# A nanobody against a DUF6455 protein from Paracoccaceae

The target is a DUF6455 domain-containing protein from the bacterial family Paracoccaceae, and the sequence used here may be just one domain of it.

Target sequence: MMGYVEAPKAWGLTRGMGRVVGVNLTDAVVEGWLTRGELADLVDRCQACGRSEDCTRWLAHVVRAEALPAFCPNKAGIESLVAR

Starting nanobody sequence: EVQLVESGGGLVQPGGSLRLSCAASGRTSDTYSMGWYRQAPGKGRELVAGIRSSDGHIGYADSVKGRFTISRDNAKNTLYLQMNSLRPEDTAVYYCAFNPGKYFRKRPSAVKYWGQGTLVTVSS

Modelled complex:
């Protein structure tokens, strides 16, 4: 449990960013490629980001992408889990 | 600069076991990840097991979970992969990898250091 009661929007945006680049964050945790604490850190960074409007707008227009936008504080962490 | 030398590959019957070793030298980073990738004929490399220096956290691909065990002997700078209950689909060249930084690198092109590979053949 990652504080998801306190940050449901941030969780949704974080998960959305993963999905667009082909990363299932919960599967990554189950397989051990990402710890529960690291997932919580991703969500915390998203909550503190200050760019949620840009993130929401980008996600509304993008179904799939090869890379996350440069403004995303989770770009490096999420992209490390891309298999291809 | 890091150098990696794998050993322990060979021919084994289905259901058998092998233990791979990867001797690492020249490492300069306190924070890193190491792992085993495999490349079956005609396929790309895939990460099958990994371990991180920072917290010792371990990951396994779903296809090997419960059958393979990764471990590290820090005193010998050696990474191991114990492979049990081997199946023909485990046949591949197995590569040791080393990456500076705390994250596993699932994409092979993002891996910084590779060993030469050791062939594992599972056939009756």
């Amino acid at each position: 449990m990652m504080g998801y009661v306190e940050a449901p929007k941030a969780w949704g945006l974080t998960r959305g960013m993963g999905r667009v680049v082909g990363v299932n964050l919960t599967d990554a945790v189950v397989e051990g490629w990402l710890t529960r604490g690291e997932l919580a850190d991703l969500v915390d960074r998203c909550q503190a980001c200050g760019r949620s409007e840009d993130c929401t707008r980008w996600l509304a227009h993008v179904v799939r992408a090869e890379a996350l936008p440069a403004f995303c504080p989770n770009k490096a962490g999420i992209e490390s889990l891309v298999a291809r | 600069e890091v150098q990696l030398v794998e050993s322990g590959g060979g021919l084994v019957q289905p259901g058998g076991s092998l233990r791979l070793s990867c001797a690492a030298s020249g490492r300069t980073s306190d924070t890193y990840s190491m792992g085993w990738y495999r490349q079956a004929p005609g396929k790309g490399r895939e990460l099958v097991a990994g371990i991180r220096s920072s917290d010792g956290h371990i990951g396994y691909a779903d296809s090997v979970k419960g059958r393979f065990t990764i471990s590290r002997d820090n005193a010998k700078n050696t990474l191991y992969l114990q492979m049990n209950s081997l199946r023909p689909e485990d046949t591949a060249v197995y590569y040791c990898a080393f990456n500076p930084g705390k994250y596993f690198r699932k994409r092979p092109s993002a891996v910084k250091y590779w060993g030469q590979g050791t062939l594992v053949t599972v056939s009756s």

The site spans two stretches of the target, each part helix and part loop. One runs from Val30 to Glu38 and includes Trp33; the other runs from Ala76 to Arg84. Residues are numbered sequentially along each chain, not by an antibody scheme.

Every structure and every effect on binding described here comes from computation rather than experiment. Each mutant is built from, and compared with, the best design so far, called the template.

## CDR2 and CDR1

The first mutation, G59P, replaces a CDR2 glycine that only grazes the target's Glu31, Gly32 and Trp33. It is predicted to diminish binding, and the mutant has no reliable modelled position on the target. Proline restricts the backbone and lacks an amide hydrogen, either of which may suit this strand poorly.

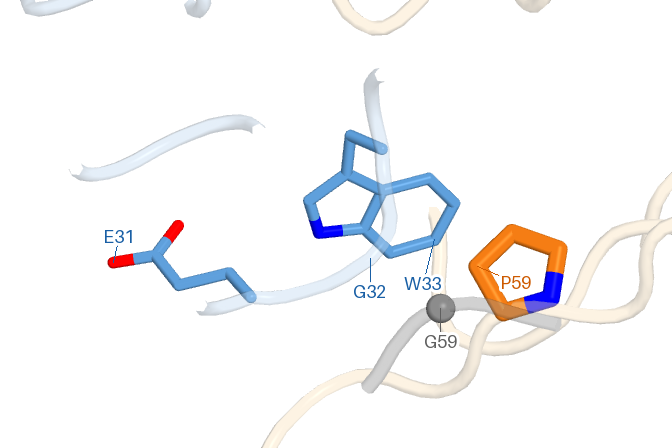
G59P beside the target's Glu31, Gly32 and Trp33, with the old side chain in gray, the new one in orange and target residues in blue. Each close-up shows one of several predicted models, with close polar atoms joined by dashes; the text counts only contacts that most of the models share.

S33T adds a methyl group to the nanobody's Ser33, a CDR1 residue with no lasting contact with the target. Predicted binding is essentially unchanged. Threonine makes no steady contact either, so the extra group probably has nothing on the target to act on.

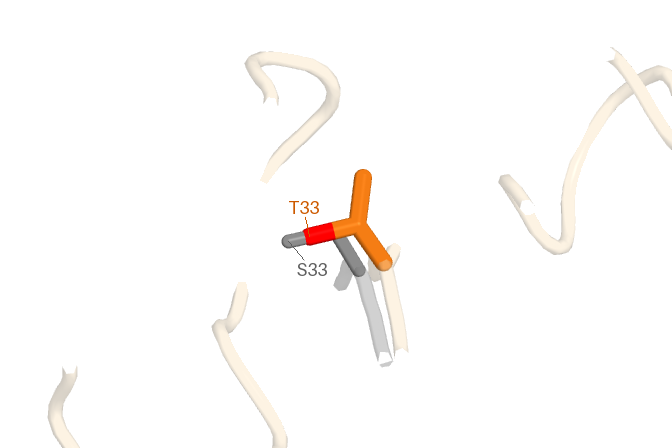
S33T, with no target residue near enough to draw.

G59Y puts an aromatic ring in place of the glycine that skims the target's Glu31, Gly32 and Trp33. This mutation is predicted to boost binding, and Tyr59 enters the template. The ring rests against the target's Gly32 and Trp33. Elsewhere, the nanobody's Arg52 gains a hydrogen bond to the Trp33 backbone, and its Tyr103 gains packing with target Leu34 and a hydrogen bond to target Arg45. Framework residues Tyr60 and Lys65 lose their hydrogen bonds to the backbone of target Glu31 and Val30. The nanobody seems to settle differently, trading framework bonds for closer packing.

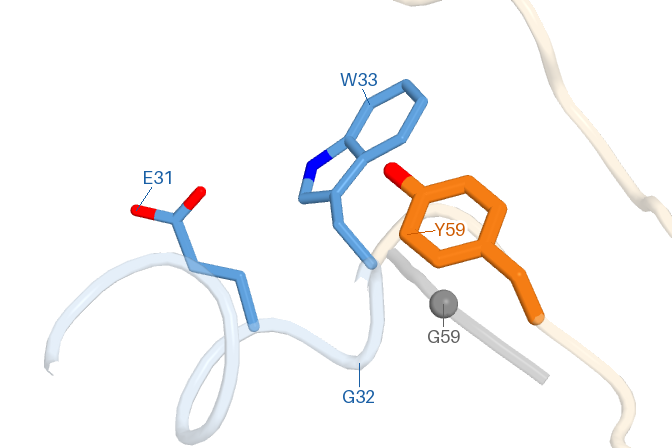
G59Y with the target's Glu31, Gly32 and Trp33.

## CDR3 and its surroundings

R105E reverses the charge of a CDR3 residue that lies against the target's Ser80. The change is predicted to boost binding, so the template now carries both Tyr59 and Glu105. Glutamate keeps the Ser80 contact. The nanobody's Arg107 gains a hydrogen bond to the backbone of target Glu79, while its Lys106 loses a salt bridge with target Glu31. These contacts do not clearly explain the gain, though an acid may ease repulsion within a loop rich in lysine and arginine.

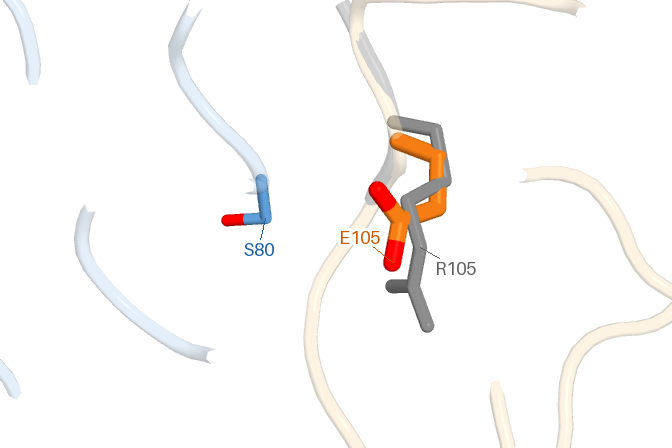
R105E next to the target's Ser80.

Y103R replaces the CDR3 tyrosine that packs against the target's Leu34, Gly77 and Ser80 and hydrogen-bonds to its Arg45. On this template it is predicted to diminish binding sharply, and no dependable complex emerges. In this particular arrangement, arginine would remove the ring's packing and could bring a positive charge close to Arg45.

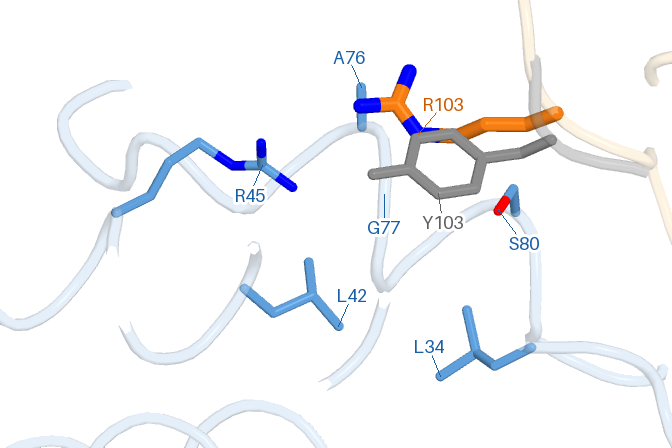
Y103R among the target's Leu34, Leu42, Arg45, Ala76, Gly77 and Ser80.

Y103V exchanges the same tyrosine, with its contacts to target Leu34, Arg45, Gly77 and Ser80, for a small branched side chain. A large drop in binding is predicted, with the nanobody's placement left uncertain. Valine is hydrophobic but probably too short to span these residues, and its side chain cannot hydrogen-bond.

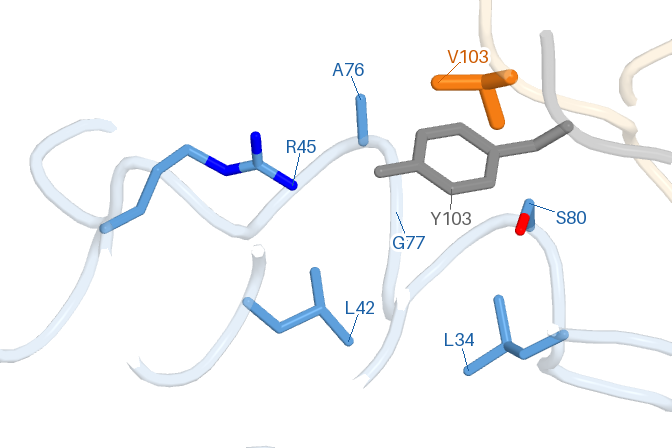
Y103V laid onto the template's pose, near the target's Leu34, Arg45, Gly77 and Ser80.

K112D reverses a charge farther along CDR3, where Lys112 has no consistent contact with the target. It is predicted to leave binding about the same, and the template keeps its lysine. Asp112 also stays clear of the target. The nanobody's Lys106 regains its salt bridge with target Glu31, while its Lys102 loses packing with target Glu38 and a salt bridge with target Asp41. These shifts may roughly cancel.

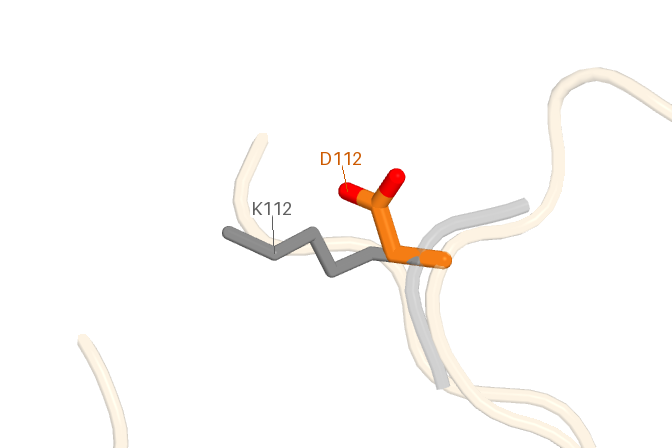
K112D, with no target residue within drawing range.

The next mutant combines Y103R and K112D, altering both the tyrosine that meets target Leu34, Arg45, Gly77 and Ser80 and the lysine that stands apart. The pair is predicted to diminish binding greatly and yields no trustworthy pose. The single mutants point to Y103R as the cause, and the added negative charge does not compensate.

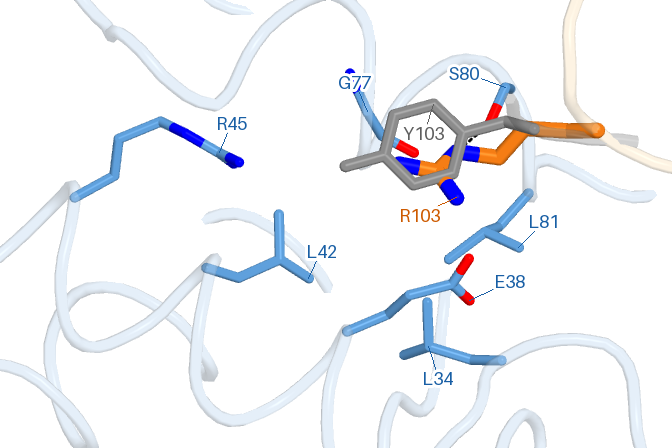
Y103R in the double mutant, with the target's Leu34, Glu38, Arg45, Gly77, Ser80 and Leu81.

## Arg52 and Tyr103, on either side of the target's Leu34

R52L changes a CDR2 arginine that forms a salt bridge with the target's Glu38 and a hydrogen bond to its Trp33 backbone. Predicted binding falls steeply, and the complex cannot be modelled with confidence. Leucine's side chain offers neither charge nor a hydrogen-bond donor, which suggests that these polar links help anchor the nanobody.

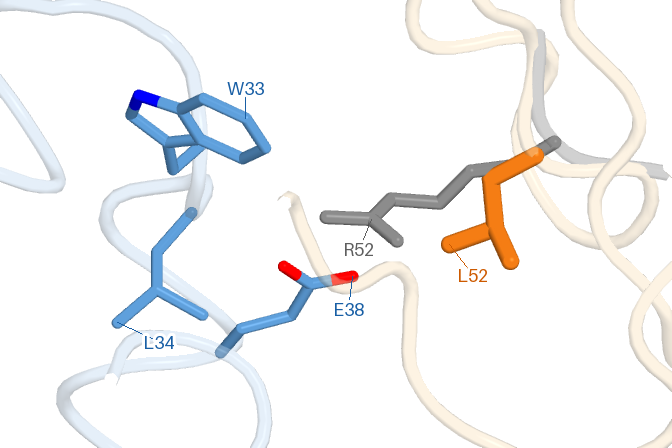
R52L laid onto the template's pose, beside the target's Trp33, Leu34 and Glu38.

Y103S keeps a hydroxyl but removes the ring that contacts target Leu34, Gly77 and Ser80 and holds that hydroxyl near Arg45. It is predicted to diminish binding severely, leaving no well-defined pose. Serine probably reaches too short a distance to replace either the packing or the hydrogen bond.

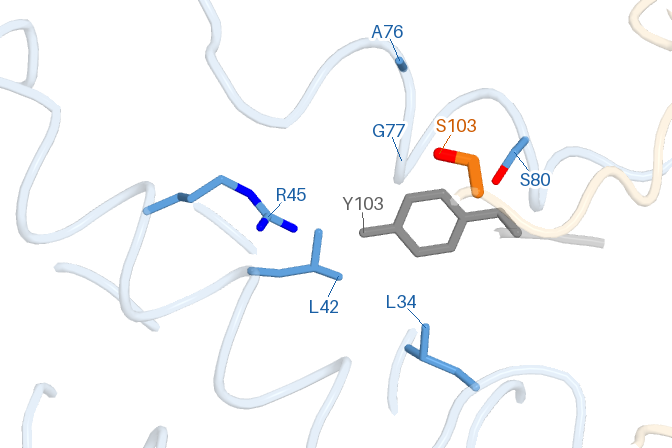
Y103S with the target's Leu34, Arg45, Gly77 and Ser80.

With Y103D, an acid replaces the tyrosine that bonds to target Arg45 and lies along Leu34, Gly77 and Ser80. Here too the predicted loss of binding is large, and the pose is unresolved. Aspartate could in principle pair with Arg45, but it is short, and burying its charge beside a leucine would likely be costly.

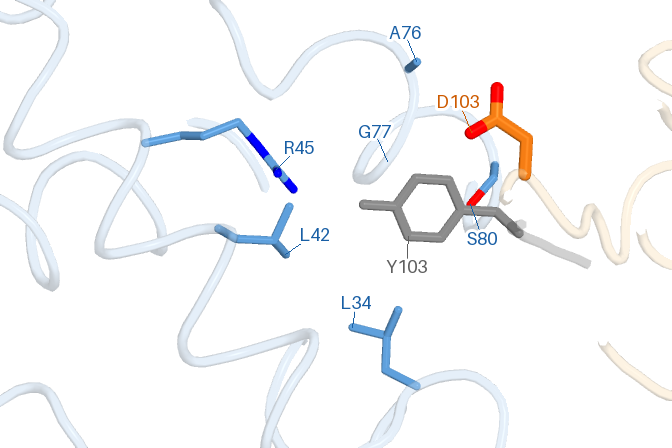
Y103D laid onto the template's pose, near the target's Leu34, Arg45, Gly77 and Ser80.

## Around the target's Trp33

Y59K and K106Y are made together. The nanobody's Tyr59 rests on target Gly32 and Trp33. Its Lys106, in CDR3, packs against target Trp33, Leu81, Val82 and Ala83 and forms a backbone-to-backbone hydrogen bond with Ser80. This double mutant is predicted to diminish binding markedly and finds no convincing placement. Both mutations disturb packing around Trp33, and their effects cannot be separated.

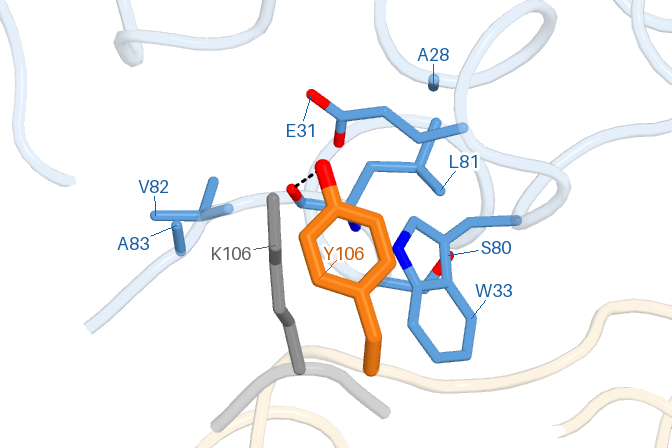
K106Y in the double mutant, with the target's Glu31, Trp33, Ser80, Leu81, Val82 and Ala83.

K106G removes the side chain that lies between the target's Trp33 and its Leu81–Ala83 segment. Binding is predicted to be much diminished, with no credible complex. Glycine could still make the backbone bond to Ser80, so the likely costs are lost packing and a more flexible loop.

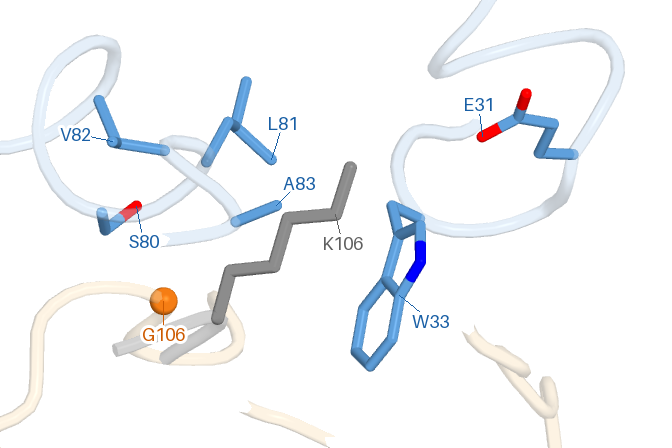
K106G beside the target's Glu31, Trp33 and Ser80 through Ala83.

K106L presents a branched hydrophobic side chain to the same target residues, Trp33, Leu81, Val82 and Ala83. The prediction is a major loss of binding, again without a secure pose. Hydrophobicity alone seems insufficient. Lysine's slender chain may fit better, and its charged tip can reach target Glu31, although that salt bridge is not present in every design.

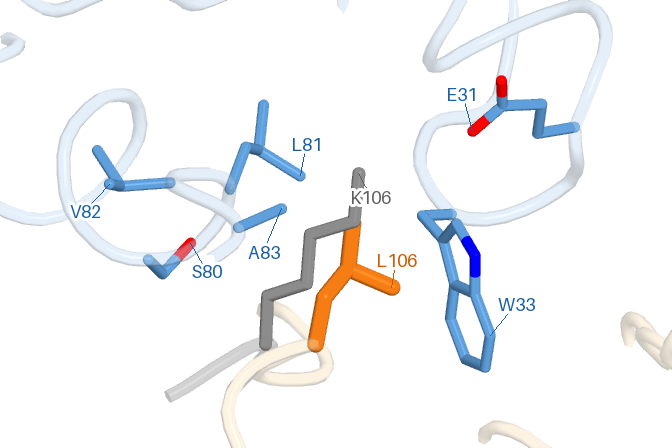
K106L beside the target's Glu31, Trp33 and Ser80 through Ala83.

Y59P substitutes proline for the ring that leans on target Gly32 and Trp33. It is predicted to diminish binding. Proline still touches both residues, but the nanobody's Arg52 loses its bond to the Trp33 backbone, its Lys102 leaves target Glu38, and its Asp62 approaches the like-charged target Glu31. In exchange, nanobody Arg107 gains a backbone bond with target Val82, and nanobody Asp55 moves away from Glu38. Proline has now trailed both glycine and tyrosine here, consistent with an unfavorable backbone constraint.

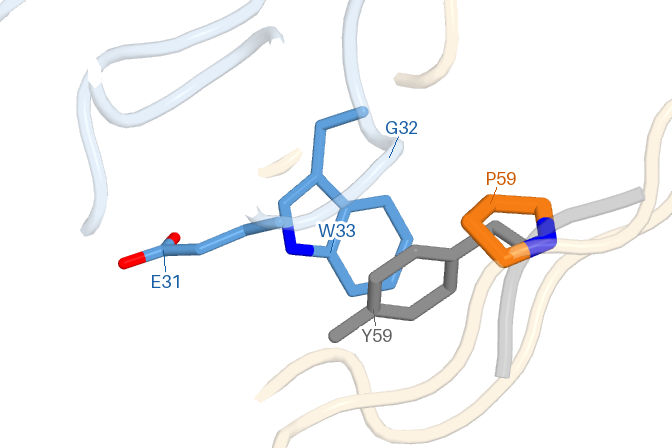
Y59P with the target's Glu31, Gly32 and Trp33.

## CDR2 and CDR3 across the two target stretches

Y59G and Y103R together replace two tyrosines, one against target Gly32 and Trp33, the other against target Leu34, Arg45, Gly77 and Ser80. The combination is predicted to boost binding and becomes the template, with Glu105 retained. Gly59 only brushes the target, and Arg103 lies against target Ala76 and Gly77. The nanobody's His57 packs against target Gly32, and its Tyr60 and Lys65 recover their bonds to the backbone of target Glu31 and Val30. Its Arg52 loses the Trp33 backbone bond, and its Lys102 loses contact with target Glu38 and Asp41.

Y103R alone was strongly unfavorable on the previous template, and tyrosine earlier outperformed glycine at 59, so the two positions appear coupled. Removing Tyr59 may let the nanobody return to its original seating, where Arg103 can avoid target Arg45.

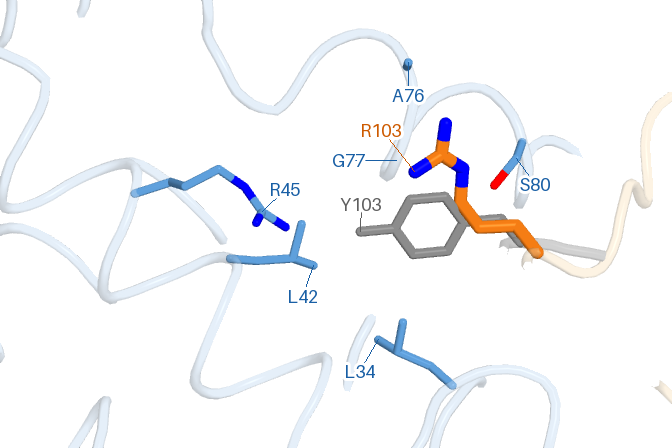
Y103R in the double mutant, among the target's Leu34, Leu42, Arg45, Ala76, Gly77 and Ser80.

E105L and R107P alter two CDR3 residues: Glu105 touches target Ser80, while Arg107 packs against target Val82 and shares a backbone hydrogen bond with it. Together they are predicted to diminish binding drastically, and no reliable pose remains. Proline could disrupt the backbone pairing and leucine removes a charge from the loop, but neither is tested alone.

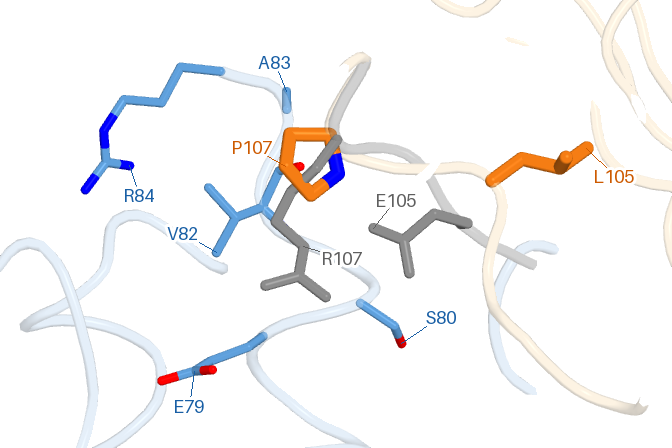
R107P and E105L laid onto the template's pose, near the target's Glu79, Ser80, Val82, Ala83 and Arg84.

## The resulting interface

The best design differs from the start only by Y103R and R105E, since position 59 has returned to glycine. It is predicted to bind far better than the starting nanobody, and its interface is modelled with confidence.

Final nanobody sequence: EVQLVESGGGLVQPGGSLRLSCAASGRTSDTYSMGWYRQAPGKGRELVAGIRSSDGHIGYADSVKGRFTISRDNAKNTLYLQMNSLRPEDTAVYYCAFNPGKRFEKRPSAVKYWGQGTLVTVSS

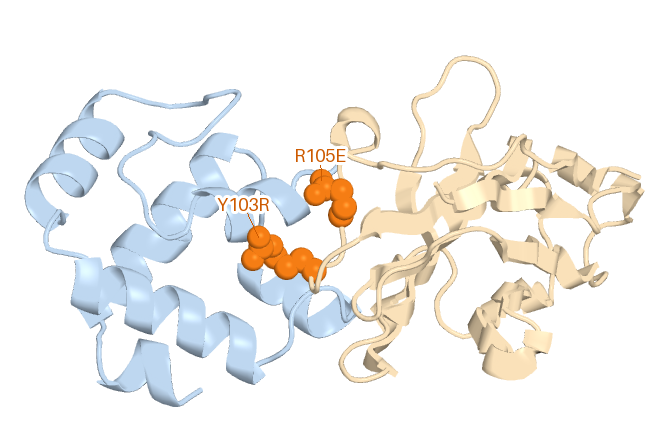
The whole final complex, with the target pale blue, the nanobody pale orange and the side chains that differ from the start as orange spheres.

The predictions favor a binder that surrounds the target's Trp33, here with Leu47, Phe104 and the long chain of Lys106, which also reaches target Leu81 and Ala83. They favor arginine at 52 to pair with target Glu38, and glutamate over arginine at 105. Hydrogen bonds to the target's backbone secure both stretches: nanobody His57, Tyr60 and Lys65 hold Gly32, Glu31 and Val30, while Lys106 and Arg107 hold Ser80 and Val82.

Positions 59 and 103 are best chosen together. With Tyr59, only tyrosine is favored among the residues tried at 103, yet glycine at 59 with arginine at 103 does better still. The predictions argue against proline at 59, leucine at 52, glycine or leucine at 106, short side chains at 103 alongside Tyr59, and the pairs Y59K with K106Y and E105L with R107P. The mutations tried at nanobody positions 33 and 112, away from the target, offer no predicted gain.